# Editing an antibody against a Halobacillus lipoprotein

The target is a lipoprotein from Halobacillus: MKGWSITAFLALLLLCSCSNQERYIYEGDSEHWHGELEVNVTEKETTKDFALLFNGDVEELEEAGYVEYEYEMNTSTGNGEITLKHTPENGTFTHHSGSNSTMFNSDQTIRVTVEWGENKEEFVLKK

The starting antibody Fv, with its heavy and light chains each numbered sequentially: VH: EVQLQQSGPELVKPGASVKVSCKASGYLSPVDQMYWVKQNHGESLEWIAYIIAYNDKTFYNQKFQGKATVTLDKSSSTAFMHLNSLTSEDSAVYYCARLHFQYYFWGQGTLVTVSA VL: QAVVTQESALTTSPGETVTLTCRSSTGAVTESHGANWVQEKPDHLFSGLIGVTNNRFPGVPARFSGSLTGDKAVLTITGAQTEDEAIYFCALVYKRLWVFGGGTKLTVL

A model of the two together, with the target as the first chain:
Amino acid sequence: MKGWSITAFLALLLLCSCSNQERYIYEGDSEHWHGELEVNVTEKETTKDFALLFNGDVEELEEAGYVEYEYEMNTSTGNGEITLKHTPENGTFTHHSGSNSTMFNSDQTIRVTVEWGENKEEFVLKK
Amino acid sequence: EVQLQQSGPELVKPGASVKVSCKASGYLSPVDQMYWVKQNHGESLEWIAYIIAYNDKTFYNQKFQGKATVTLDKSSSTAFMHLNSLTSEDSAVYYCARLHFQYYFWGQGTLVTVSA
Amino acid sequence: QAVVTQESALTTSPGETVTLTCRSSTGAVTESHGANWVQEKPDHLFSGLIGVTNNRFPGVPARFSGSLTGDKAVLTITGAQTEDEAIYFCALVYKRLWVFGGGTKLTVL
């Protein structure tokens, strides 16, 4: 193979690398929280970004000392949940995860549970 | 990847006002927060304020209360910062930054020059 | 008022590991301060690197990592490259107030 052929092949591969990415957004609310889950599915992986926003004063979260939250979703391979304990000073909680699976069932709802101090709220995220 | 496009440079006289815009080229999710930052001549950075897309709630650095007002037009995915009563100390480059989950995406900056 | 302190300048060589630190005048830096690291390249080009202590932004090379070590937030560049020559700012949150450090000028020779 001549150098020109290799170069042309690489350039063509770069042009074709603008491959498809599917993005799904789920959102929902409770009395004190707003939640969002963004799922990105590519040829190589599925990534999830979760955000949880507190609607009140962050001092209320600091007085509680911690926030525990989890979200649960159903997949063809099972349910997942995440629990995190910390009190961010900006009232915004985020979580990122990924897998090398490219299979994702977008036709589902996500159940969210948040606990802080003596409070507990449950809500769902939908498309 | 979302790009942020800020309005062009401003040359204004002391006492005037300026309004800087920052347009996101993608969607603006309810969890997004739009931040404004001042870069001084010494290259130090100061946070000015931010606004939350979900509920338009704003938070200001006390140093900039009364100086800056931030707003968000969700229909155009455009954030605005209004600076009033400009003095030479307000001459700086002003940046917007979009917080999307744990990620901050920065605009290209807007030079504001206050000259008598 | 809180002050965030960084090294003013550091020099390293290609392939070396370099550590940039970020200290708070109020005490130890914790997860609650949500340490952020931002790179400034010539002509005021700002790019986020690390959010919330240790979360690498998409597209940021794996040689960049963030952590809490002792009472400081730390940015580590494992195997520095010449294109890493830049100014690095850290920012900490105190009750929704963001405070930036003075920035570290990193030279890679």

All structures and outcomes here are computed predictions, plausible but untested by experiment.

## The heavy chain and the target's strands

The first step puts arginine in place of heavy Val31, and the antibody is predicted to bind far more weakly. The valine, in CDR-H1, rests against the target's strands at Glu36, Ala51 and Leu53. With arginine there is no reliable model of the complex, so we can only infer that a long, charged side chain suits this partly hydrophobic patch poorly. Valine stays.

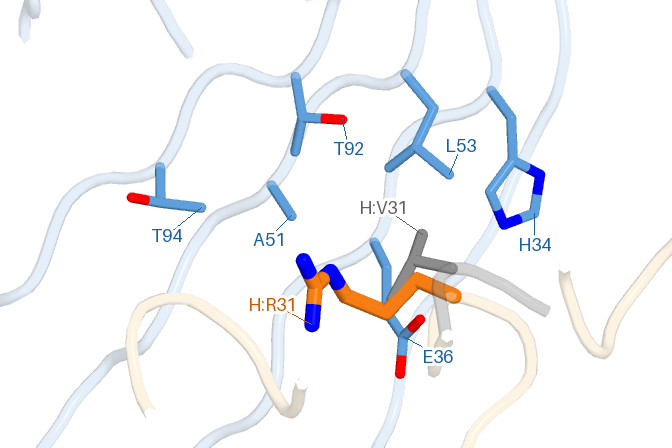
Arginine (orange) in place of heavy Val31 (gray), with target residues including Glu36, Ala51 and Leu53 in blue. Throughout, dashed lines are the polar contacts of just the one model drawn; only those that persist from model to model count as bonds in the text.

Tyrosine in place of heavy Phe101, in CDR-H3, leaves predicted binding about the same. Either ring lies across target Glu36, Glu38, Asp49, Phe50 and Ala51. Tyrosine adds a hydrogen bond to Glu36 and reaches target Thr94, but contacts lost elsewhere may offset these gains. The parent sequence, meaning the best design so far, keeps phenylalanine.

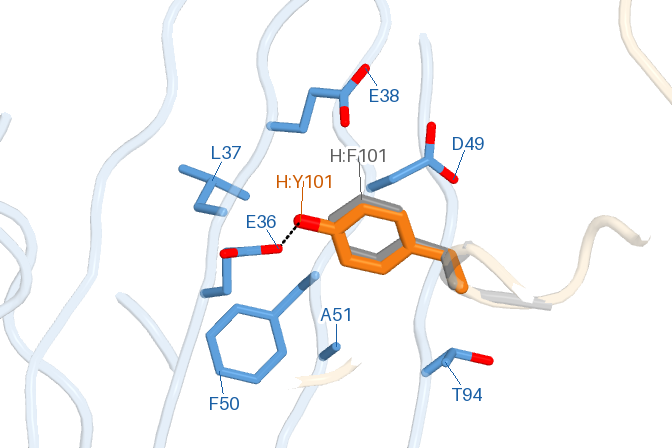
Tyrosine in place of heavy Phe101, with target Glu36, Glu38, Phe50 and Thr94.

With phenylalanine in place of heavy Val31, the design is predicted to bind more weakly. The ring still meets target Ala51, but trades packing against Glu36 and Leu53 for Thr92 and Thr94. Its backbone gains a hydrogen bond to Glu36, while neighboring heavy Pro30 loses target His34. Together with the arginine result, this suggests a site suited to something compact, and the edit is dropped.

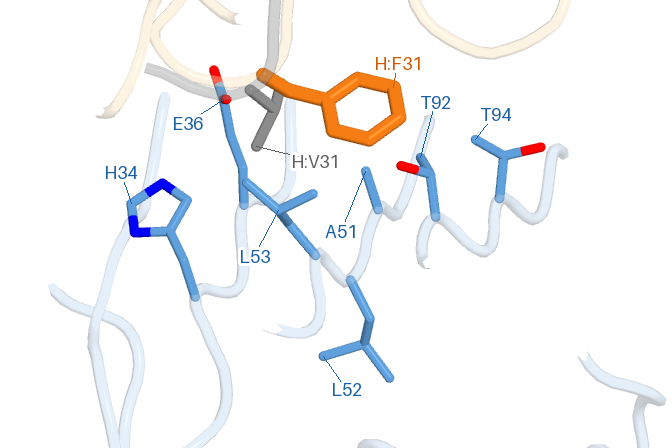
Phenylalanine in place of heavy Val31, with target Ala51, Leu53, Thr92 and Thr94.

The next step combines isoleucine in place of heavy Tyr27, phenylalanine in place of heavy Tyr50 and leucine in place of heavy Phe101. Weaker binding is predicted, and none is kept. Position 27 has no lasting contact either way, and position 50 gives up a faint one with target Asn90. Leucine reaches only target Glu38 and Asp49, covering less than the ring did. That is a plausible cause, though the edits cannot be separated.

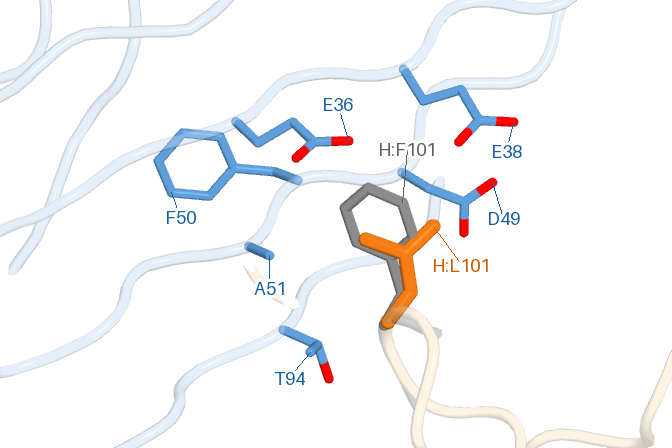
Leucine in place of heavy Phe101, with target Glu38, Asp49, Phe50 and Ala51.

Alanine in place of heavy Tyr103 makes little difference to predicted binding. This CDR-H3 position loses its hydrogen bond to target His96, the antibody shifts, and heavy His100 loses its bond to target Glu38. The contacts do not explain why this costs so little. The parent sequence stands.

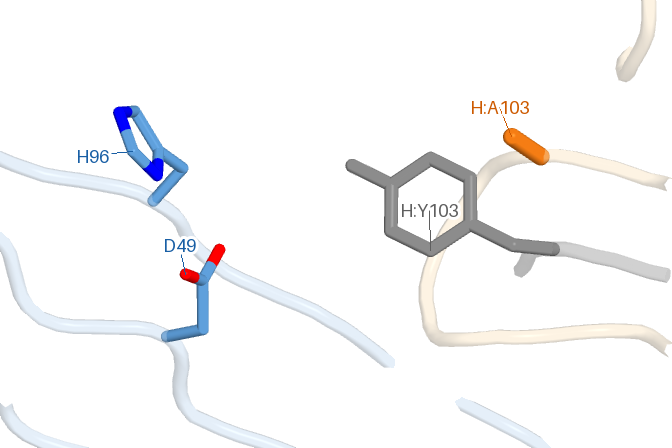
Alanine in place of heavy Tyr103, with target Asp49 and His96.

## The light chain and the loop around target Glu89

Valine in place of heavy Tyr27, methionine in place of heavy Tyr103 and tyrosine in place of light Ser32 together are predicted to bind about as tightly as the parent sequence. The CDR-L1 serine's hydrogen bonds to the target backbone at Thr87 and Glu89 give way to a ring against His86. Methionine loses target His96, and valine grazes Arg23. As the antibody repositions, CDR-H1 gains contacts with target Glu36 and Glu38, perhaps balancing the losses. The edits are set aside.

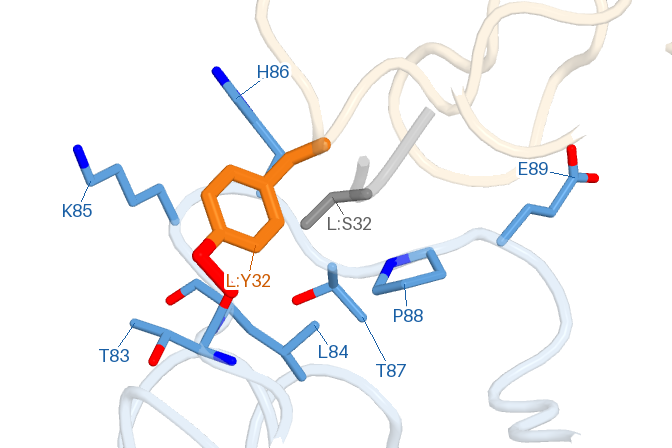
Tyrosine in place of light Ser32, with target His86, Thr87 and Glu89.

Putting isoleucine in place of light Lys95, in CDR-L3, leaves predicted affinity essentially unchanged. Lysine forms a salt bridge with target Glu62 and a backbone hydrogen bond to Glu89, whereas isoleucine only brushes Glu62 and Thr87. The bridge apparently contributes little, as can happen when water competes for both charges. Lysine remains.

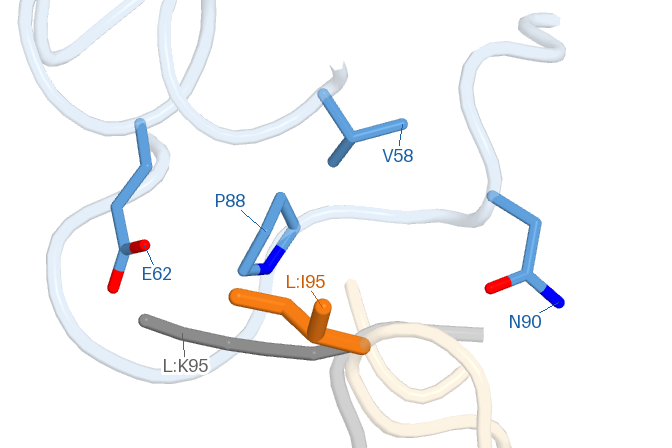
Isoleucine in place of light Lys95, with the old binder overlaid on the new pose and target Val58, Glu62 and Asn90 shown.

## The heavy loops and the target's acidic side chains

With arginine in place of heavy His100, the antibody is predicted to bind more tightly. The CDR-H3 histidine offers a hydrogen bond to target Glu38, while the longer, positively charged arginine forms salt bridges with both Glu36 and Glu38. This seems to outweigh the like charge of target Arg23 nearby and the loss of some light-chain hydrogen bonds. Arg100 joins the parent sequence.

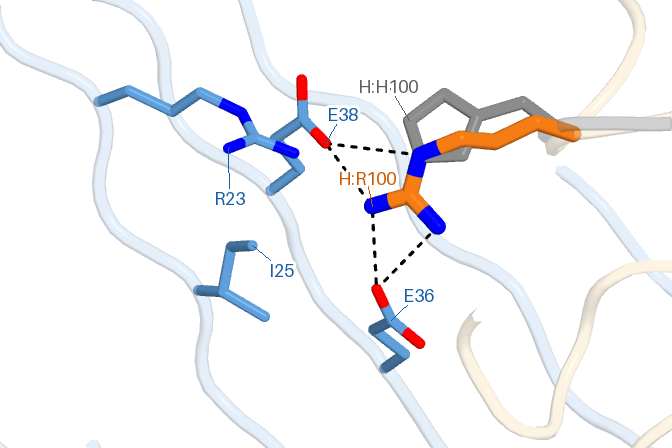
Arginine in place of heavy His100, with target Arg23, Glu36 and Glu38.

Lysine in place of heavy Tyr54, in CDR-H2, brings no appreciable change in predicted binding. A hydrogen bond to target Asp29 becomes a salt bridge, and lysine lies against target His34, Leu53 and Asn55 as the ring did. The two appear to do much the same job, and tyrosine is retained.

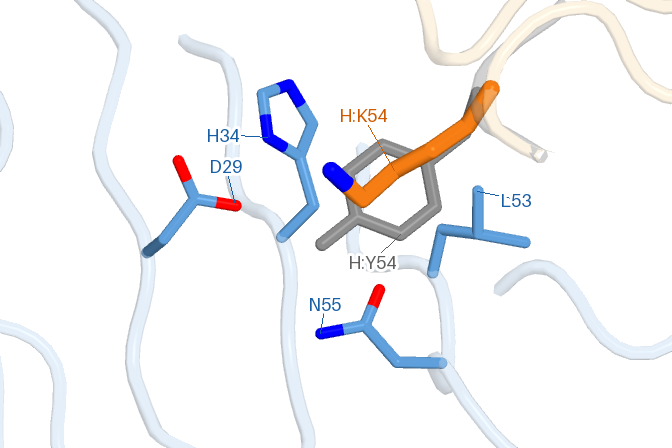
Lysine in place of heavy Tyr54, with target Asp29, His34, Leu53 and Asn55.

Next comes leucine in place of heavy Tyr103, which is predicted to bind far more weakly. In the current parent sequence, tyrosine hydrogen-bonds to target Asp49 and His96 and leans on Asp49. Leucine holds neither, and the antibody shifts. Alanine, and methionine in a combination, were tolerated before Arg100 arrived, so the tyrosine may matter more now, or leucine may be especially awkward. The edit is discarded.

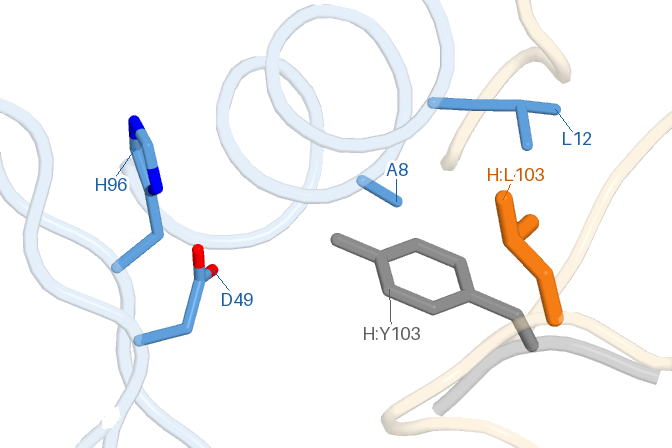
Leucine in place of heavy Tyr103, with target Asp49 and His96.

Glutamate in place of heavy Tyr54, lysine in place of light Asn55 and asparagine in place of light Tyr94 give much weaker predicted binding. Glutamate still touches target His34 and Leu53, but sets a negative charge beside Asp29. The light edits remove only glancing contacts with target His96 and Glu89. Repulsion would fit the tolerance for tyrosine and lysine at heavy 54, though this step does not isolate it. None goes forward.

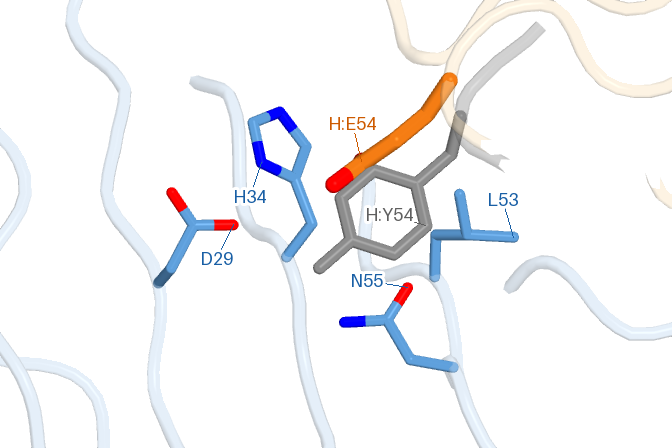
Glutamate in place of heavy Tyr54, with target Asp29, His34 and Leu53.

With lysine in place of heavy Tyr27, tyrosine in place of heavy Phe101 and threonine in place of light Asn55, predicted binding holds level. Marginal contacts with target Glu27 and His96 vanish. Heavy Tyr101 preserves most of the ring's packing and again hydrogen-bonds to target Glu36, while heavy Gln102 gains a bond to target Thr94. Either aromatic seems acceptable, and the parent sequence is unchanged.

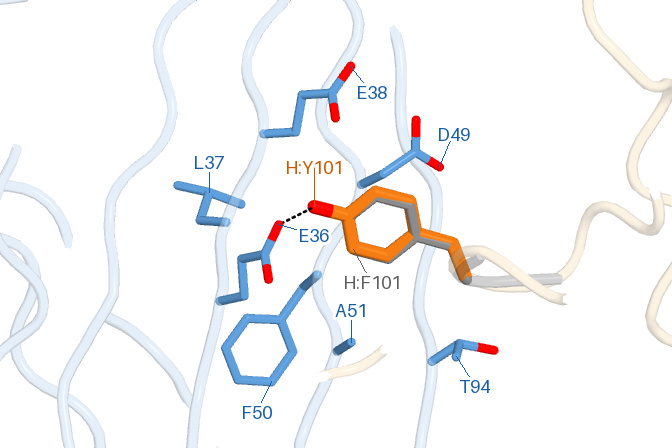
Tyrosine in place of heavy Phe101, with target Glu36, Asp49, Phe50 and Ala51.

Leucine in place of heavy Ile52 is predicted to bind more weakly. The CDR-H2 isoleucine sits against target Leu53, whereas leucine meets the polar Asn90. Despite some new contacts elsewhere, hydrogen bonds from heavy Gln33 to target Thr92 and heavy Tyr54 to target Asp29 disappear. Moving the side chain's branch point probably spoils a hydrophobic fit. Isoleucine stays.

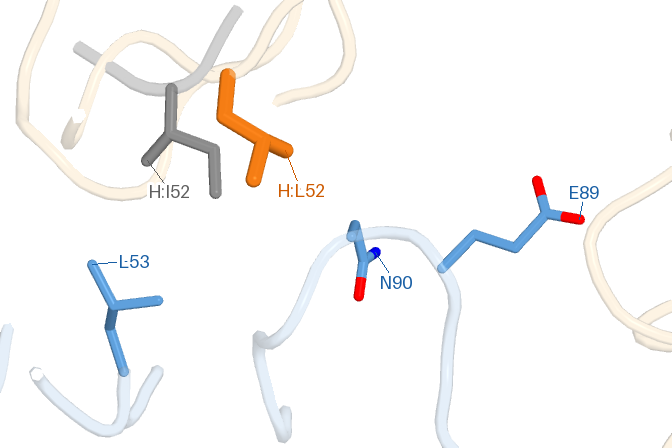
Leucine in place of heavy Ile52, with target Leu53, Glu89 and Asn90.

Another step brings tryptophan in place of heavy Tyr27, leucine in place of heavy Ser29 and glutamate in place of heavy Phe101. The design is predicted to bind far more weakly and is dropped. Its placement is too uncertain to read contacts from. Leucine's side chain cannot replace serine's hydrogen bond to target Glu36, and glutamate would face the acidic Glu36, Glu38 and Asp49. Either could hurt, as could the bulky tryptophan.

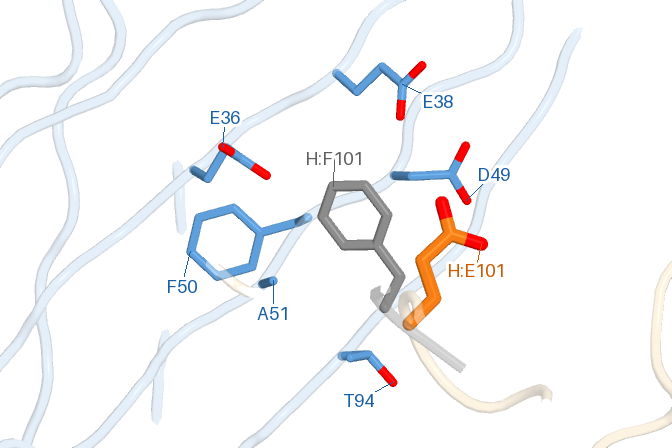
Glutamate in place of heavy Phe101, with target Glu36, Glu38 and Asp49.

Serine in place of heavy Pro30 yields tighter predicted binding. Proline simply rests against target His34. Serine keeps that contact and hydrogen-bonds to target Glu27, His34 and Glu36, with a backbone bond to Glu36 as well. Its hydroxyl and backbone NH, both absent in proline, likely suit this polar patch. Other contacts rearrange, and heavy Arg100 loses its bridge to Glu36. Ser30 enters the parent sequence.

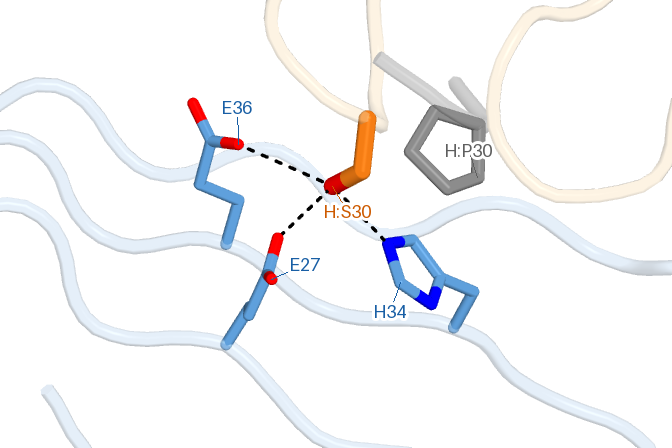
Serine in place of heavy Pro30, with target Glu27, His34 and Glu36.

## The light chain at target Lys85 and Glu89

With aspartate in place of light His33, alanine in place of light Thr53 and arginine in place of light Trp98, the antibody is predicted to bind more tightly. Of the old residues, only tryptophan even skims the target, at Asn90. Now Asp33 in CDR-L1 forms a salt bridge with target Lys85, and Arg98 in CDR-L3 forms one with target Glu89. Light Ala53 just reaches target Thr94. The antibody resettles, bringing heavy Gln33 and Tyr35 against target Asn90 and Glu89, respectively. Charge pairing is a likely explanation, but the credit belongs to the set, and all three are kept.

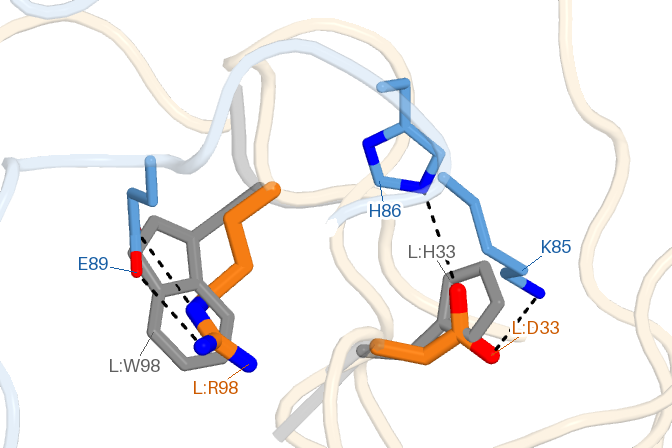
Aspartate in place of light His33 and arginine in place of light Trp98, with the old binder overlaid on the new pose and target Lys85, His86 and Glu89 shown.

Glutamate in place of light Arg98 is predicted to bind far more weakly. The salt bridge and packing with target Glu89 vanish, the antibody moves, and heavy Gln33 and Tyr35 lose their new contacts. Repulsion from Glu89 probably contributes, so this supports a positive charge here without showing how much arginine alone gained over tryptophan. Arginine stays.

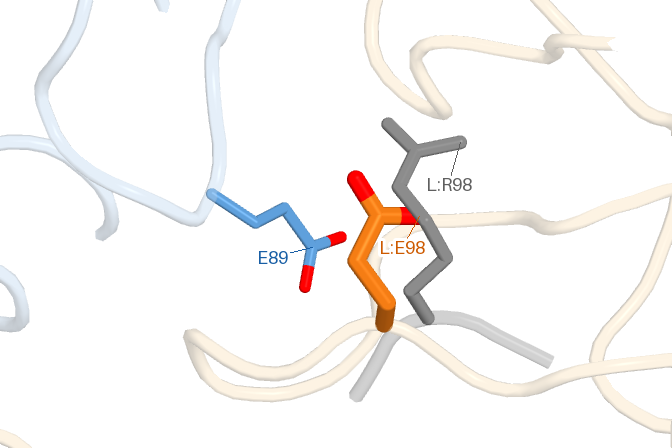
Glutamate in place of light Arg98, with target Glu89.

## The whole interface

The best design carries heavy Ser30 and Arg100 with light Asp33, Ala53 and Arg98. It is predicted to bind far more tightly than the starting antibody, and its interface is modelled with confidence.

Its sequence: VH: EVQLQQSGPELVKPGASVKVSCKASGYLSSVDQMYWVKQNHGESLEWIAYIIAYNDKTFYNQKFQGKATVTLDKSSSTAFMHLNSLTSEDSAVYYCARLRFQYYFWGQGTLVTVSA VL: QAVVTQESALTTSPGETVTLTCRSSTGAVTESDGANWVQEKPDHLFSGLIGVANNRFPGVPARFSGSLTGDKAVLTITGAQTEDEAIYFCALVYKRLRVFGGGTKLTVL

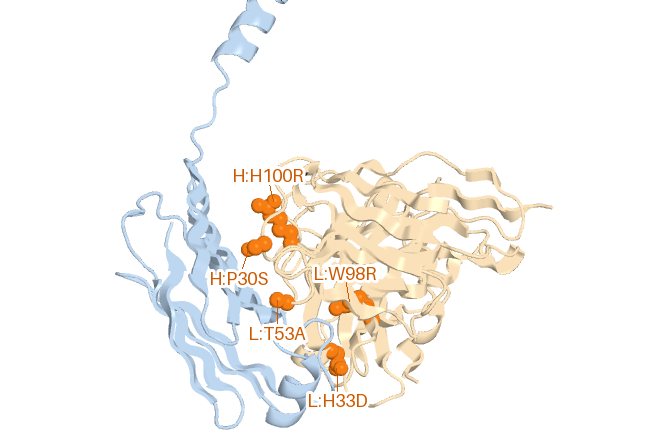
The final complex, with the target in pale blue, the binder in pale orange and side chains that differ from the start as orange spheres.

On this target's strands, the predictions favor a positive side chain at heavy 100 to pair with target Glu38, and small hydrogen-bonding residues at heavy 29 and 30 for target Glu27, His34 and Glu36. They also favor well-fitted packing: a compact valine at heavy 31, isoleucine at heavy 52 against target Leu53, and probably an aromatic ring at heavy 101. Heavy 54 accepts tyrosine or lysine beside target Asp29. At the target's loop, the favored pattern is a negative light 33 facing Lys85 and a positive light 98 facing Glu89.

The predictions argue against bulk at heavy 31, leucine at heavy 52 or 103, and an acidic residue at light 98. Acids at heavy 54 and 101 also look unfavorable, although that evidence comes only from combined edits.